The target is the small ribosomal subunit protein bS6 from Bacillota.

Target sequence: MRNYELLYIVKPTLDDEAREATLNKIKDIITSANGEVGEVDVWGSRKLAYPIQKFRDGVYTLVNFKADVDFPKELDRRLKIAEDVIRHVIVAQDEK

Starting nanobody, numbered sequentially along the chain: EVQLVESGGGLVQAGGSLRLSCVASGITEPLKAMAWYRQPPGNERDWVATIIRSWTKYADSVKGRFTVSRDNAKNTLYLQMNSLEPEDTATYYCWDMKRDIWGQGTLVTVSS

Structure prediction before any mutation:
């Protein structure tokens, strides 16, 4: 089990309910793979780090989680096809 | 109050190199998610590079020439720019993504 951070961005047009549903789906993906969801930090609306899909803004959320080293590849695949997620990145944390 | 200050810009000939710095002050947590943008004269801000912990990504136009890095001890973000071209002429800005703050920019002029 390693520590990871997921930063994902959803469409700015989603309402609060749709954004929460997306977060809950992500949590379920992690826990279904025997991962552990840690801190969830909603950053809010920001400009996109780069202009993809013609959106200028998005709602950023950071999710800390623990999982097996093979799992981030599956999470990446699931997020690439998620309709409401316009960008994501998964980064392994350094252990201390 | 958190502030970002860019420096290291200037006039350089094509093929040259510059290293830009972005120093954060007033922070209580380490820099985590940062980006470089640039605004060419008369144009919109364009994305250059992003760094999140050890993860980095670059715009195609700068890949292989620019390197983003961070010095946590100095709360400083760097952009090493090599093989500069006239089209790299712009004001370069750093962006703290979590805090949603921008620096004031540093001008880079690349002459042919």
């Amino acid at each position: 089990m390693r520590n990871y951070e997921l930063l994902y961005i959803v469409k700015p047009t989603l309402d609060d309910e749709a954004r929460e549903a997306t977060l809950n789906k992500i949590k379920d993906i992690i826990t279904s793979a025997n991962g552990e969801v840690g801190e969830v930090d909603v950053w809010g609306s920001r400009k996109l780090a780069y202009p993809i899909q013609k959106f200028r803004d998005g709602v950023y959320t950071l999710v800390n989680f623990k999982a097996d080293v093979d799992f981030p590849k599956e999470l990446d695949r699931r997020l690439k096809i998620a309709e409401d997620v316009i960008r994501h990145v998964i980064v392994a944390q350094d252990e201390k | 109050e958190v502030q970002l200050v860019e420096s290291g810009g200037g006039l350089v000939q094509a093929g040259g190199s510059l290293r830009l710095s972005c120093v954060a002050s007033g922070i209580t947590e380490p820099l985590k998610a940062m980006a470089w943008y640039r605004q060419p004269p008369g144009n919109e801000r364009d994305w250059v590079a992003t760094i999140i912990r050890s993860w980095t990504k670059y715009a195609d136009s700068v890949k292989g020439r620019f390197t983003v890095s961070r010095d946590n001890a100095k709360n400083t973000l760097y952009l090493q720019m090599n093989s500069l071209e006239p089209e790299d002429t712009a004001t370069y800005y750093c962006w703290d993504m979590k805090r949603d703050i921008w620096g004031q920019g540093t001008l880079v002029t690349v002459s042919s």

All structures and binding outcomes described here were computed rather than measured.

Trial 1 made Ala33Val in CDR1, where the alanine rested against the target's Trp43. Predicted affinity decreased. Valine reached the target's Leu7 as well as Trp43, and binder Thr50 met target Ala49, but binder Trp95 lost target Arg46. The branched side chain may have nudged the binder out of position.

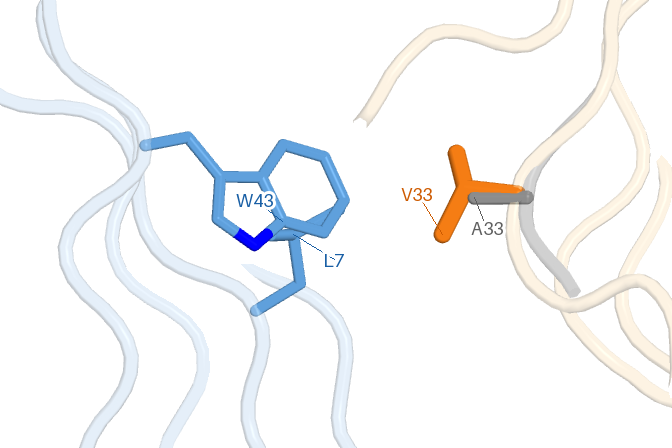
Ala33Val beside target Leu7 and Trp43, with the old side chain gray, the new one orange and target residues blue. In every panel, a dashed line is a polar contact in that particular model; the description keeps to bonds found in a majority of the models.

Trial 2 combined Ile52Thr + Arg53Lys + Ser54Thr + Lys98His. In CDR2, Ile52 grazed the target's Leu7, Val89 and Val91, Ser54 brushed Val91, and Arg53 lay against Val91 and Gln93 while pairing with Glu5. In CDR3, Lys98 formed a salt bridge with target Asp41, leaned on Trp43 and made a backbone hydrogen bond to Arg46. The set was predicted to be severely damaging. No reliable binding geometry emerged, though the mostly neutral histidine would probably have weakened the Asp41 pairing.

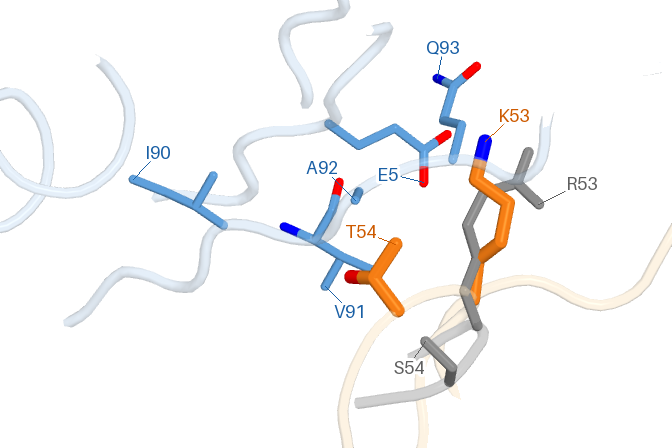
Arg53Lys and Ser54Thr, overlaid on the earlier pose, near target Glu5, Val91 and Gln93.

Trial 3 tested Ile52Glu + Lys98Tyr + Asp100Asn, changing the same isoleucine and lysine along with a CDR3 aspartate that lay against the target's Arg46. The modelled interface deteriorated sharply, and the binder could not be placed with confidence. Putting a carboxylate beside hydrophobic residues and removing the charge facing target Asp41 were both plausible costs.

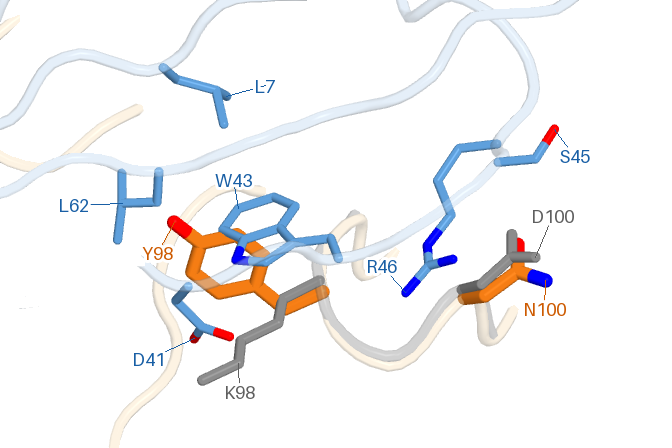
Lys98Tyr and Asp100Asn, overlaid on the earlier pose, near target Asp41, Trp43 and Arg46.

In trial 4 the substitutions were Ile52Met + Trp55Tyr + Met97Val + Lys98His. Besides the Ile52 and Lys98 contacts, these involved Trp55, which covered the target's Val89 and Val91, and Met97, which touched target Ala49 and hydrogen-bonded through its backbone to Arg46. They were predicted to destabilize the complex greatly. With no dependable pose and both loops altered, no single cause could be identified.

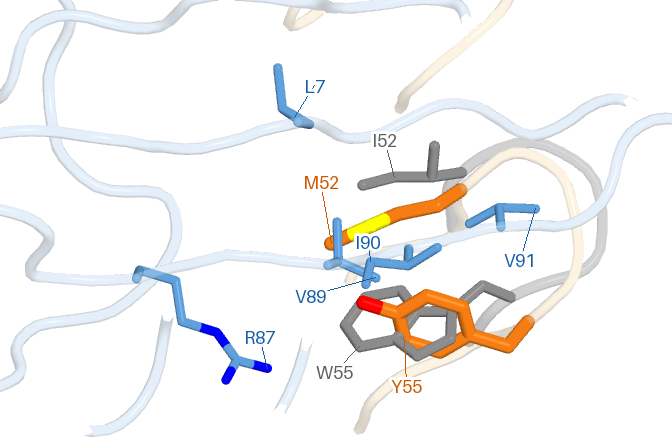
Trp55Tyr and Ile52Met, overlaid on the earlier pose, near target Leu7, Val89 and Val91.

Trial 5 made Lys57Tyr alone, replacing a CDR2 lysine that sat close to the like charge of target Arg87. This was computed to be highly unfavorable, and the binder's placement became uncertain. Removing a repulsion might have been expected to help, so the contacts did not explain the result.

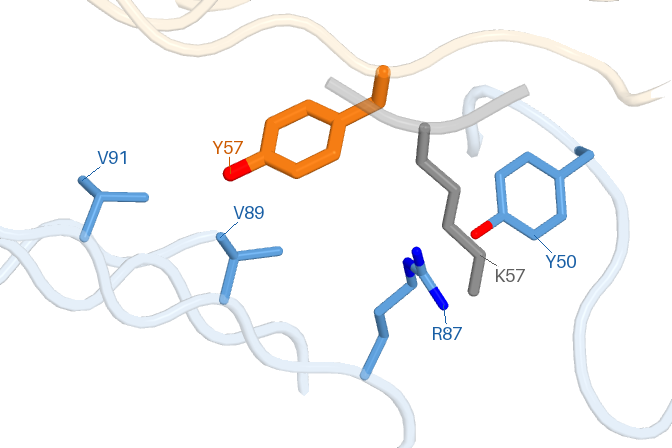
Lys57Tyr near target Tyr50, Arg87 and Val89.

Ala33Leu + Ser54Thr + Met97Trp made up trial 6. The old residues touched the target's Trp43, Val91 (faintly), and Arg46 and Ala49, respectively. Predicted affinity fell steeply, leaving no trustworthy pose. All the replacements were larger, so crowding was one possible cause.

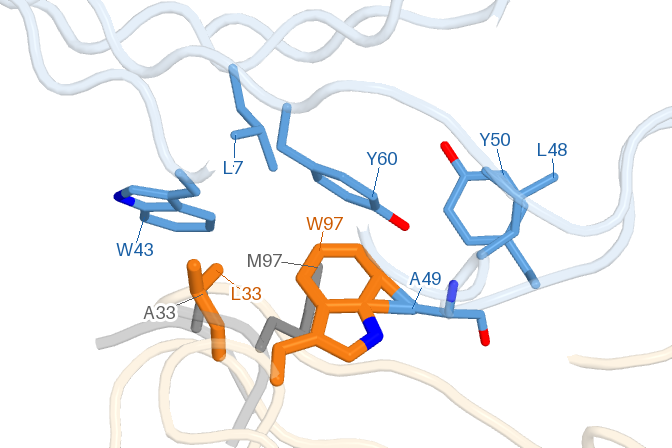
Met97Trp and Ala33Leu near target Leu7, Trp43, Ala49 and Tyr60.

Trial 7 introduced Ile52Pro, at a residue with only glancing contact to the target's Leu7, Val89 and Val91. The substitution was predicted to be very damaging, and no convincing complex was found. Proline restricts the backbone and lacks an amide hydrogen, so it may have distorted CDR2.

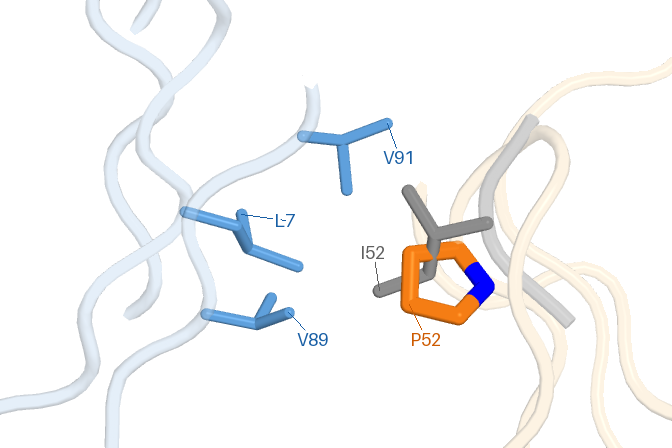
Ile52Pro, overlaid on the earlier pose, near target Leu7, Val89 and Val91.

Trial 8 made Ala33His, again replacing the alanine next to the target's Trp43. It was predicted to stabilize the complex, and the variant became the running best. Histidine kept the Trp43 contact while lying against target Glu5 and hydrogen-bonding to it, although binder Lys32 lost its salt bridge to that glutamate. A compact polar ring seemed to suit a site with both an aromatic and an acidic neighbor.

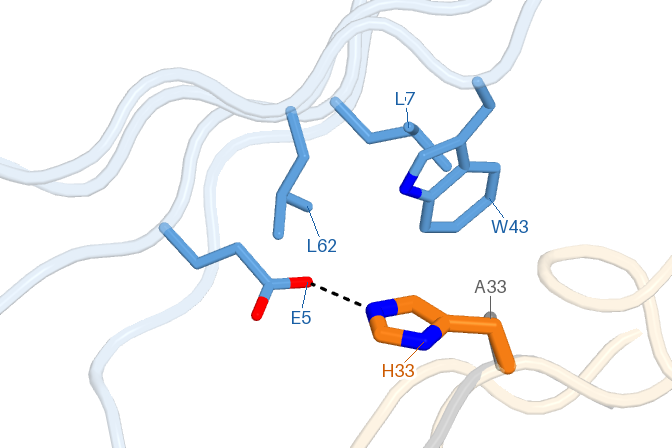
Ala33His among target Glu5, Leu7, Trp43 and Leu62.

Trial 9 applied His33Ala + Ile52Val + Ser54Asp + Trp55Tyr. In the running best, His33 engaged the target's Glu5 and Trp43, Ile52 touched Val89, Ser54 brushed Val91, and Trp55 spanned Tyr50, Val89 and Val91. The modelled interface deteriorated markedly. The histidine's hydrogen bond vanished, Val52 only skimmed the surface, and Tyr55 retained just Val89. Binder Lys32 regained target Glu5, but binder Trp102 left target Lys47. Undoing trial 8 probably contributed, as may the thinner hydrophobic cover.

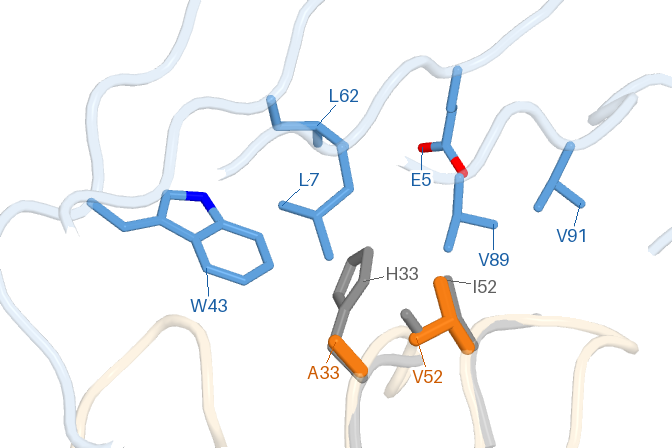
His33Ala and Ile52Val near target Glu5, Trp43, Val89 and Val91.

Trial 10 tried Ile52Met + Lys57His + Met97Tyr. Ile52 had touched the target's Val89, Lys57 had lain against Tyr50 near Arg87, and Met97 had contacted Arg46 and Ala49. The combination was computed to be strongly unfavorable. It yielded no reliable pose from which to separate the effects.

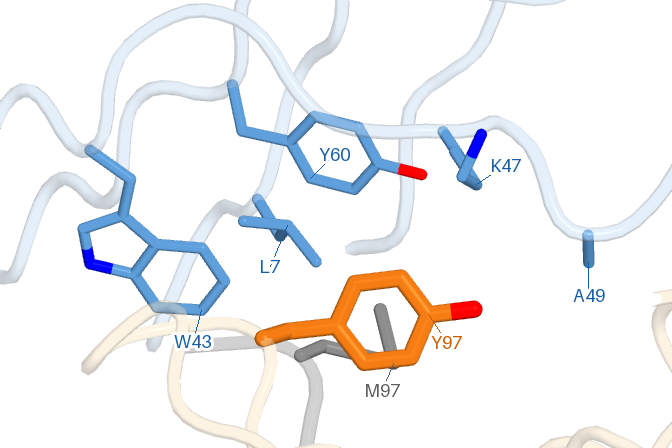
Met97Tyr near target Trp43, Ala49 and Tyr60.

Trial 11 brought together Thr50Glu + Ile52Leu + Arg53Ile + Asp100Gln. Thr50 had hydrogen-bonded to the backbone of target Ala49, while the others contacted the target's Val89 (Ile52), Glu5, Val91 and Gln93 (Arg53), and Arg46 (Asp100). Predicted affinity decreased. Glu50 paired with target Arg87 and Leu52 added Leu7, but Ile53 gave up Gln93 and the Glu5 salt bridge. The binder's framework also lost backbone hydrogen bonds to target Leu48 and Ala49, and its Glu44 parted from target Arg56. Together these losses apparently outweighed the gains.

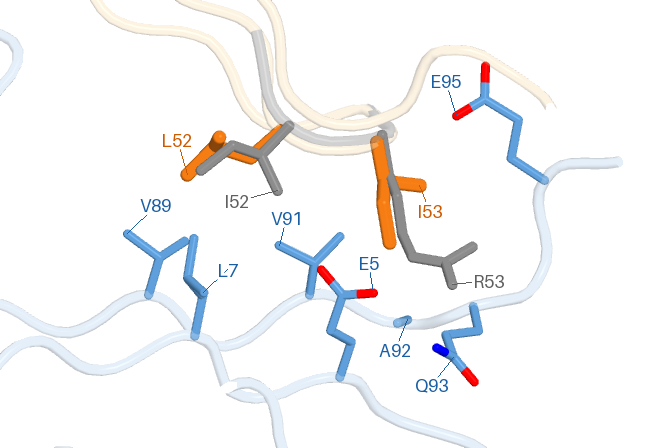
Arg53Ile and Ile52Leu near target Glu5, Leu7, Val89 and Val91.

Trial 12 made Trp55Tyr + Lys57Arg + Trp95Asn + Asp100Ser. Trp55 and Lys57 both touched the target's Tyr50, with Trp55 also covering Val89 and Val91. Trp95 in CDR3 lay along target Arg46 through Ala49, and Asp100 met Arg46. The set was predicted to destabilize the complex substantially. Asn95 made no lasting contact, Tyr55 and Arg57 both left Tyr50, and Arg57 remained near the like-charged target Arg87. Losing the broad tryptophan surface at 95 was a likely contributor, though it was not tested alone.

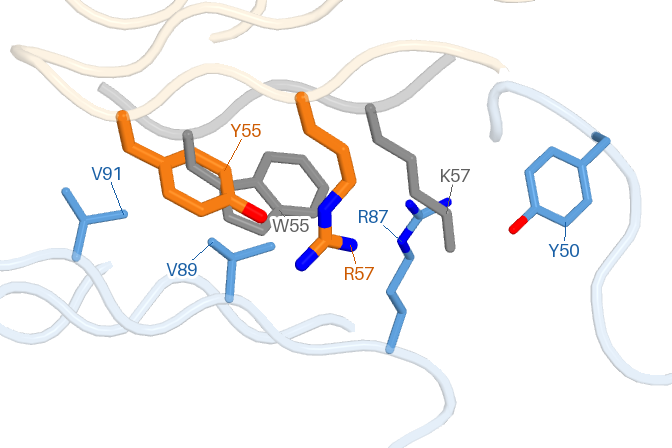
Trp55Tyr and Lys57Arg near target Tyr50, Arg87, Val89 and Val91.

Ser54Phe + Trp55Gln + Met97Trp followed in trial 13. Ser54 had skimmed the target's Val91, Trp55 had covered Tyr50, Val89 and Val91, and Met97 had met Arg46 and Ala49. Predicted affinity dropped sharply, and the binder found no well-defined position. A polar glutamine over the valines or a bulky ring at 54 or 97 could have been responsible.

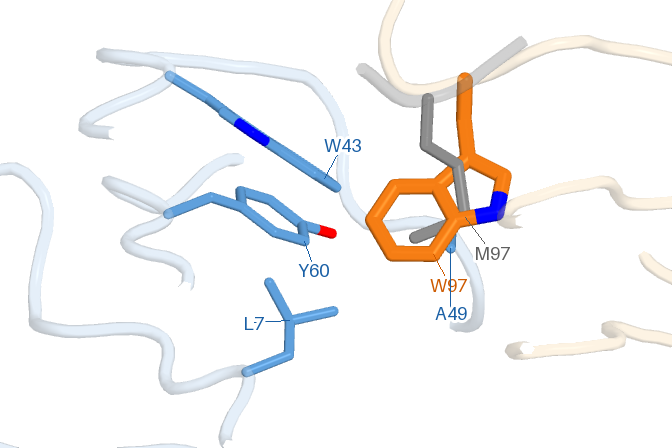
Met97Trp near target Leu7, Trp43, Ala49 and Tyr60.

Trial 14 tested Arg53Ile + Lys98Arg + Asp100Asn. Arg53 and Lys98 had formed salt bridges with the target's Glu5 and Asp41, respectively, and Asp100 had rested against Arg46. The set was predicted to be advantageous and was carried forward as the running best. Arg98 paired with both target Glu39 and Asp41 while keeping Trp43 and Arg46. Ile53 still touched target Glu5, Val91 and Gln93, Asn100 stayed on Arg46, and binder Met97 gained Trp43. The framework's backbone hydrogen bonds to target Leu48 and Ala49 were lost, so their loss in trial 11 need not have been decisive. Arginine's broad charged group plausibly suited the acidic pair, but its share of the gain was not isolated.

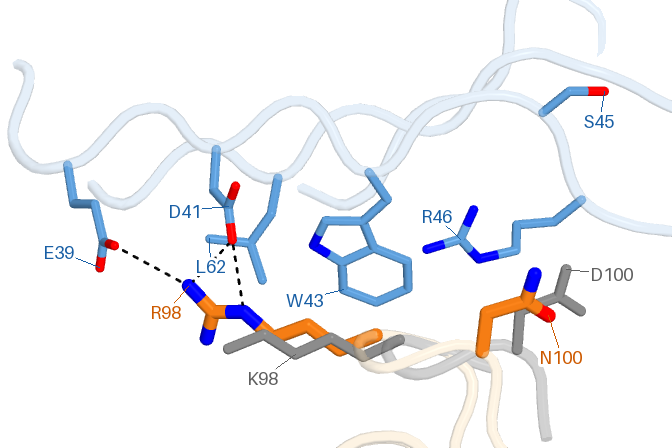
Lys98Arg and Asp100Asn near target Glu39, Asp41, Trp43 and Arg46.

Trial 15 made Lys57Trp + Arg98Gly + Asn100Gln. Lys57 by then had no stable target contact, Arg98 engaged the target's Glu39, Asp41, Trp43 and Arg46, and Asn100 touched Arg46. The changes were computed to be very unfavorable, with no credible pose. Glycine could supply none of arginine's salt bridges, which offered the simplest explanation.

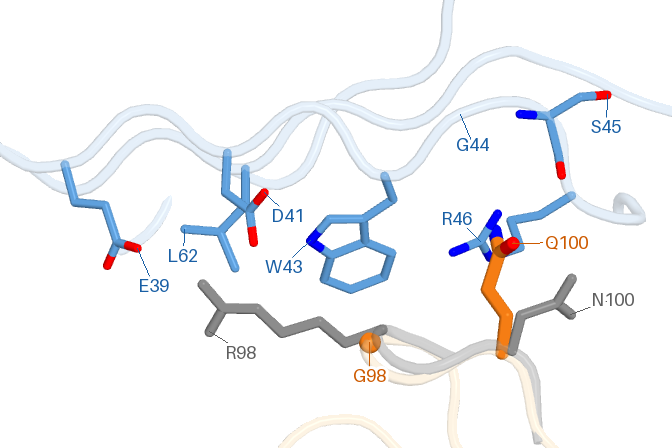
Arg98Gly and Asn100Gln, overlaid on the earlier pose, near target Glu39, Asp41, Trp43 and Arg46.

Trial 16 combined Pro30Ser + Lys32Tyr + Trp55Leu + Lys57Phe. Of these positions, only Trp55 steadily touched the target, at Val89 and Val91. The modelled interface improved, making this the running best. Tyr32 reached target Lys96, Leu55 kept Val91, Phe57 took over Val89, and Ser30 made no lasting contact. Leucine and phenylalanine may have shared the hydrophobic patch better than tryptophan covered it alone. Since tyrosine at 57 had fared badly in trial 5, any benefit of a ring there may have depended on its neighbors or on lacking the hydroxyl.

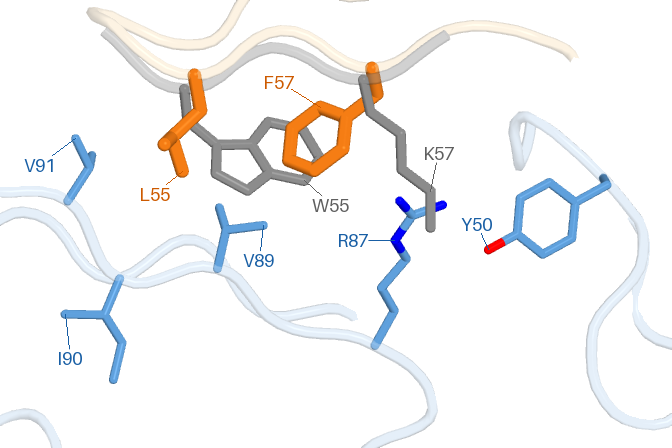
Trp55Leu and Lys57Phe near target Tyr50, Arg87, Val89 and Val91.

Trial 17 made His33Tyr, replacing the ring that hydrogen-bonded to the target's Glu5 and lay against both Glu5 and Trp43. This was predicted to be highly damaging. Tyrosine kept the hydrogen bond and Trp43 and reached target Leu62, but it no longer nestled against Glu5, and binder Arg98 fitted less closely against target Asp41. The longer side chain probably disturbed the surrounding fit.

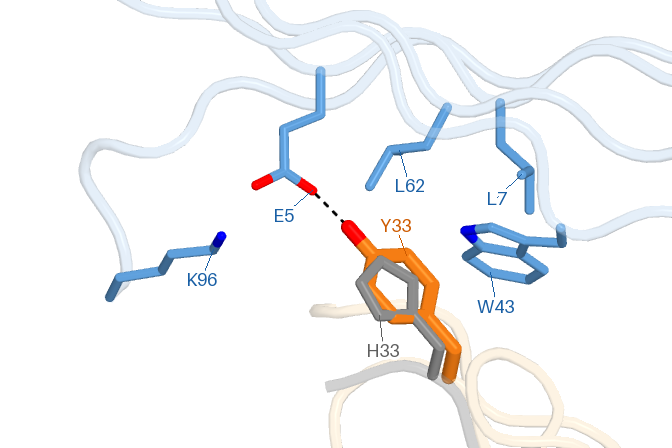
His33Tyr among target Glu5, Trp43 and Leu62.

The best design overall came from trial 16 and carried Pro30Ser + Lys32Tyr + Ala33His + Arg53Ile + Trp55Leu + Lys57Phe + Lys98Arg + Asp100Asn. Its predicted affinity was far higher than that of the start, and its interface was modelled with confidence.

Final sequence: EVQLVESGGGLVQAGGSLRLSCVASGITESLYHMAWYRQPPGNERDWVATIIISLTFYADSVKGRFTVSRDNAKNTLYLQMNSLEPEDTATYYCWDMRRNIWGQGTLVTVSS

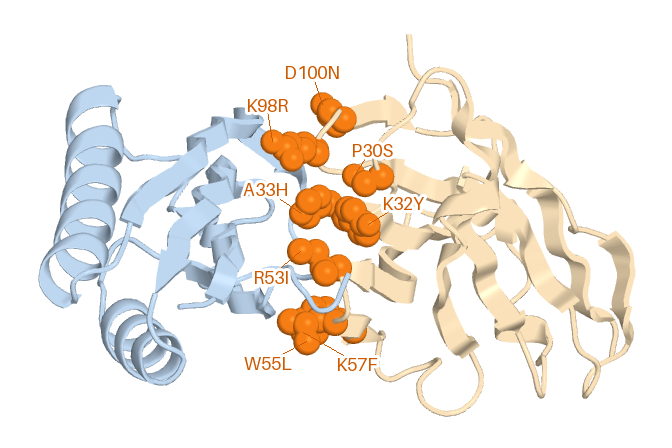
The final complex, with the target pale blue, the binder pale orange and side chains that differ from the start as orange spheres.

For this target, the predictions favored histidine at binder position 33, between target Glu5 and Trp43, the only gain traced to a single substitution. They also favored a positive side chain at 98, with arginine reaching target Glu39 and Asp41, and hydrophobic CDR2 residues (Ile52, Ile53, Leu55 and Phe57) over the target's Val89 and Val91. The best design also kept Trp95 and Met97 around target Arg46, and framework Trp47 against target Ala49 and Tyr50.

The predictions disfavored valine or tyrosine at binder position 33, proline at 52, and tyrosine at 57 in the starting background. Removing the charge at 98, replacing Trp95 or Met97, and putting tyrosine or glutamine at 55 also accompanied large predicted losses, though only in combinations, so those cautions are less certain.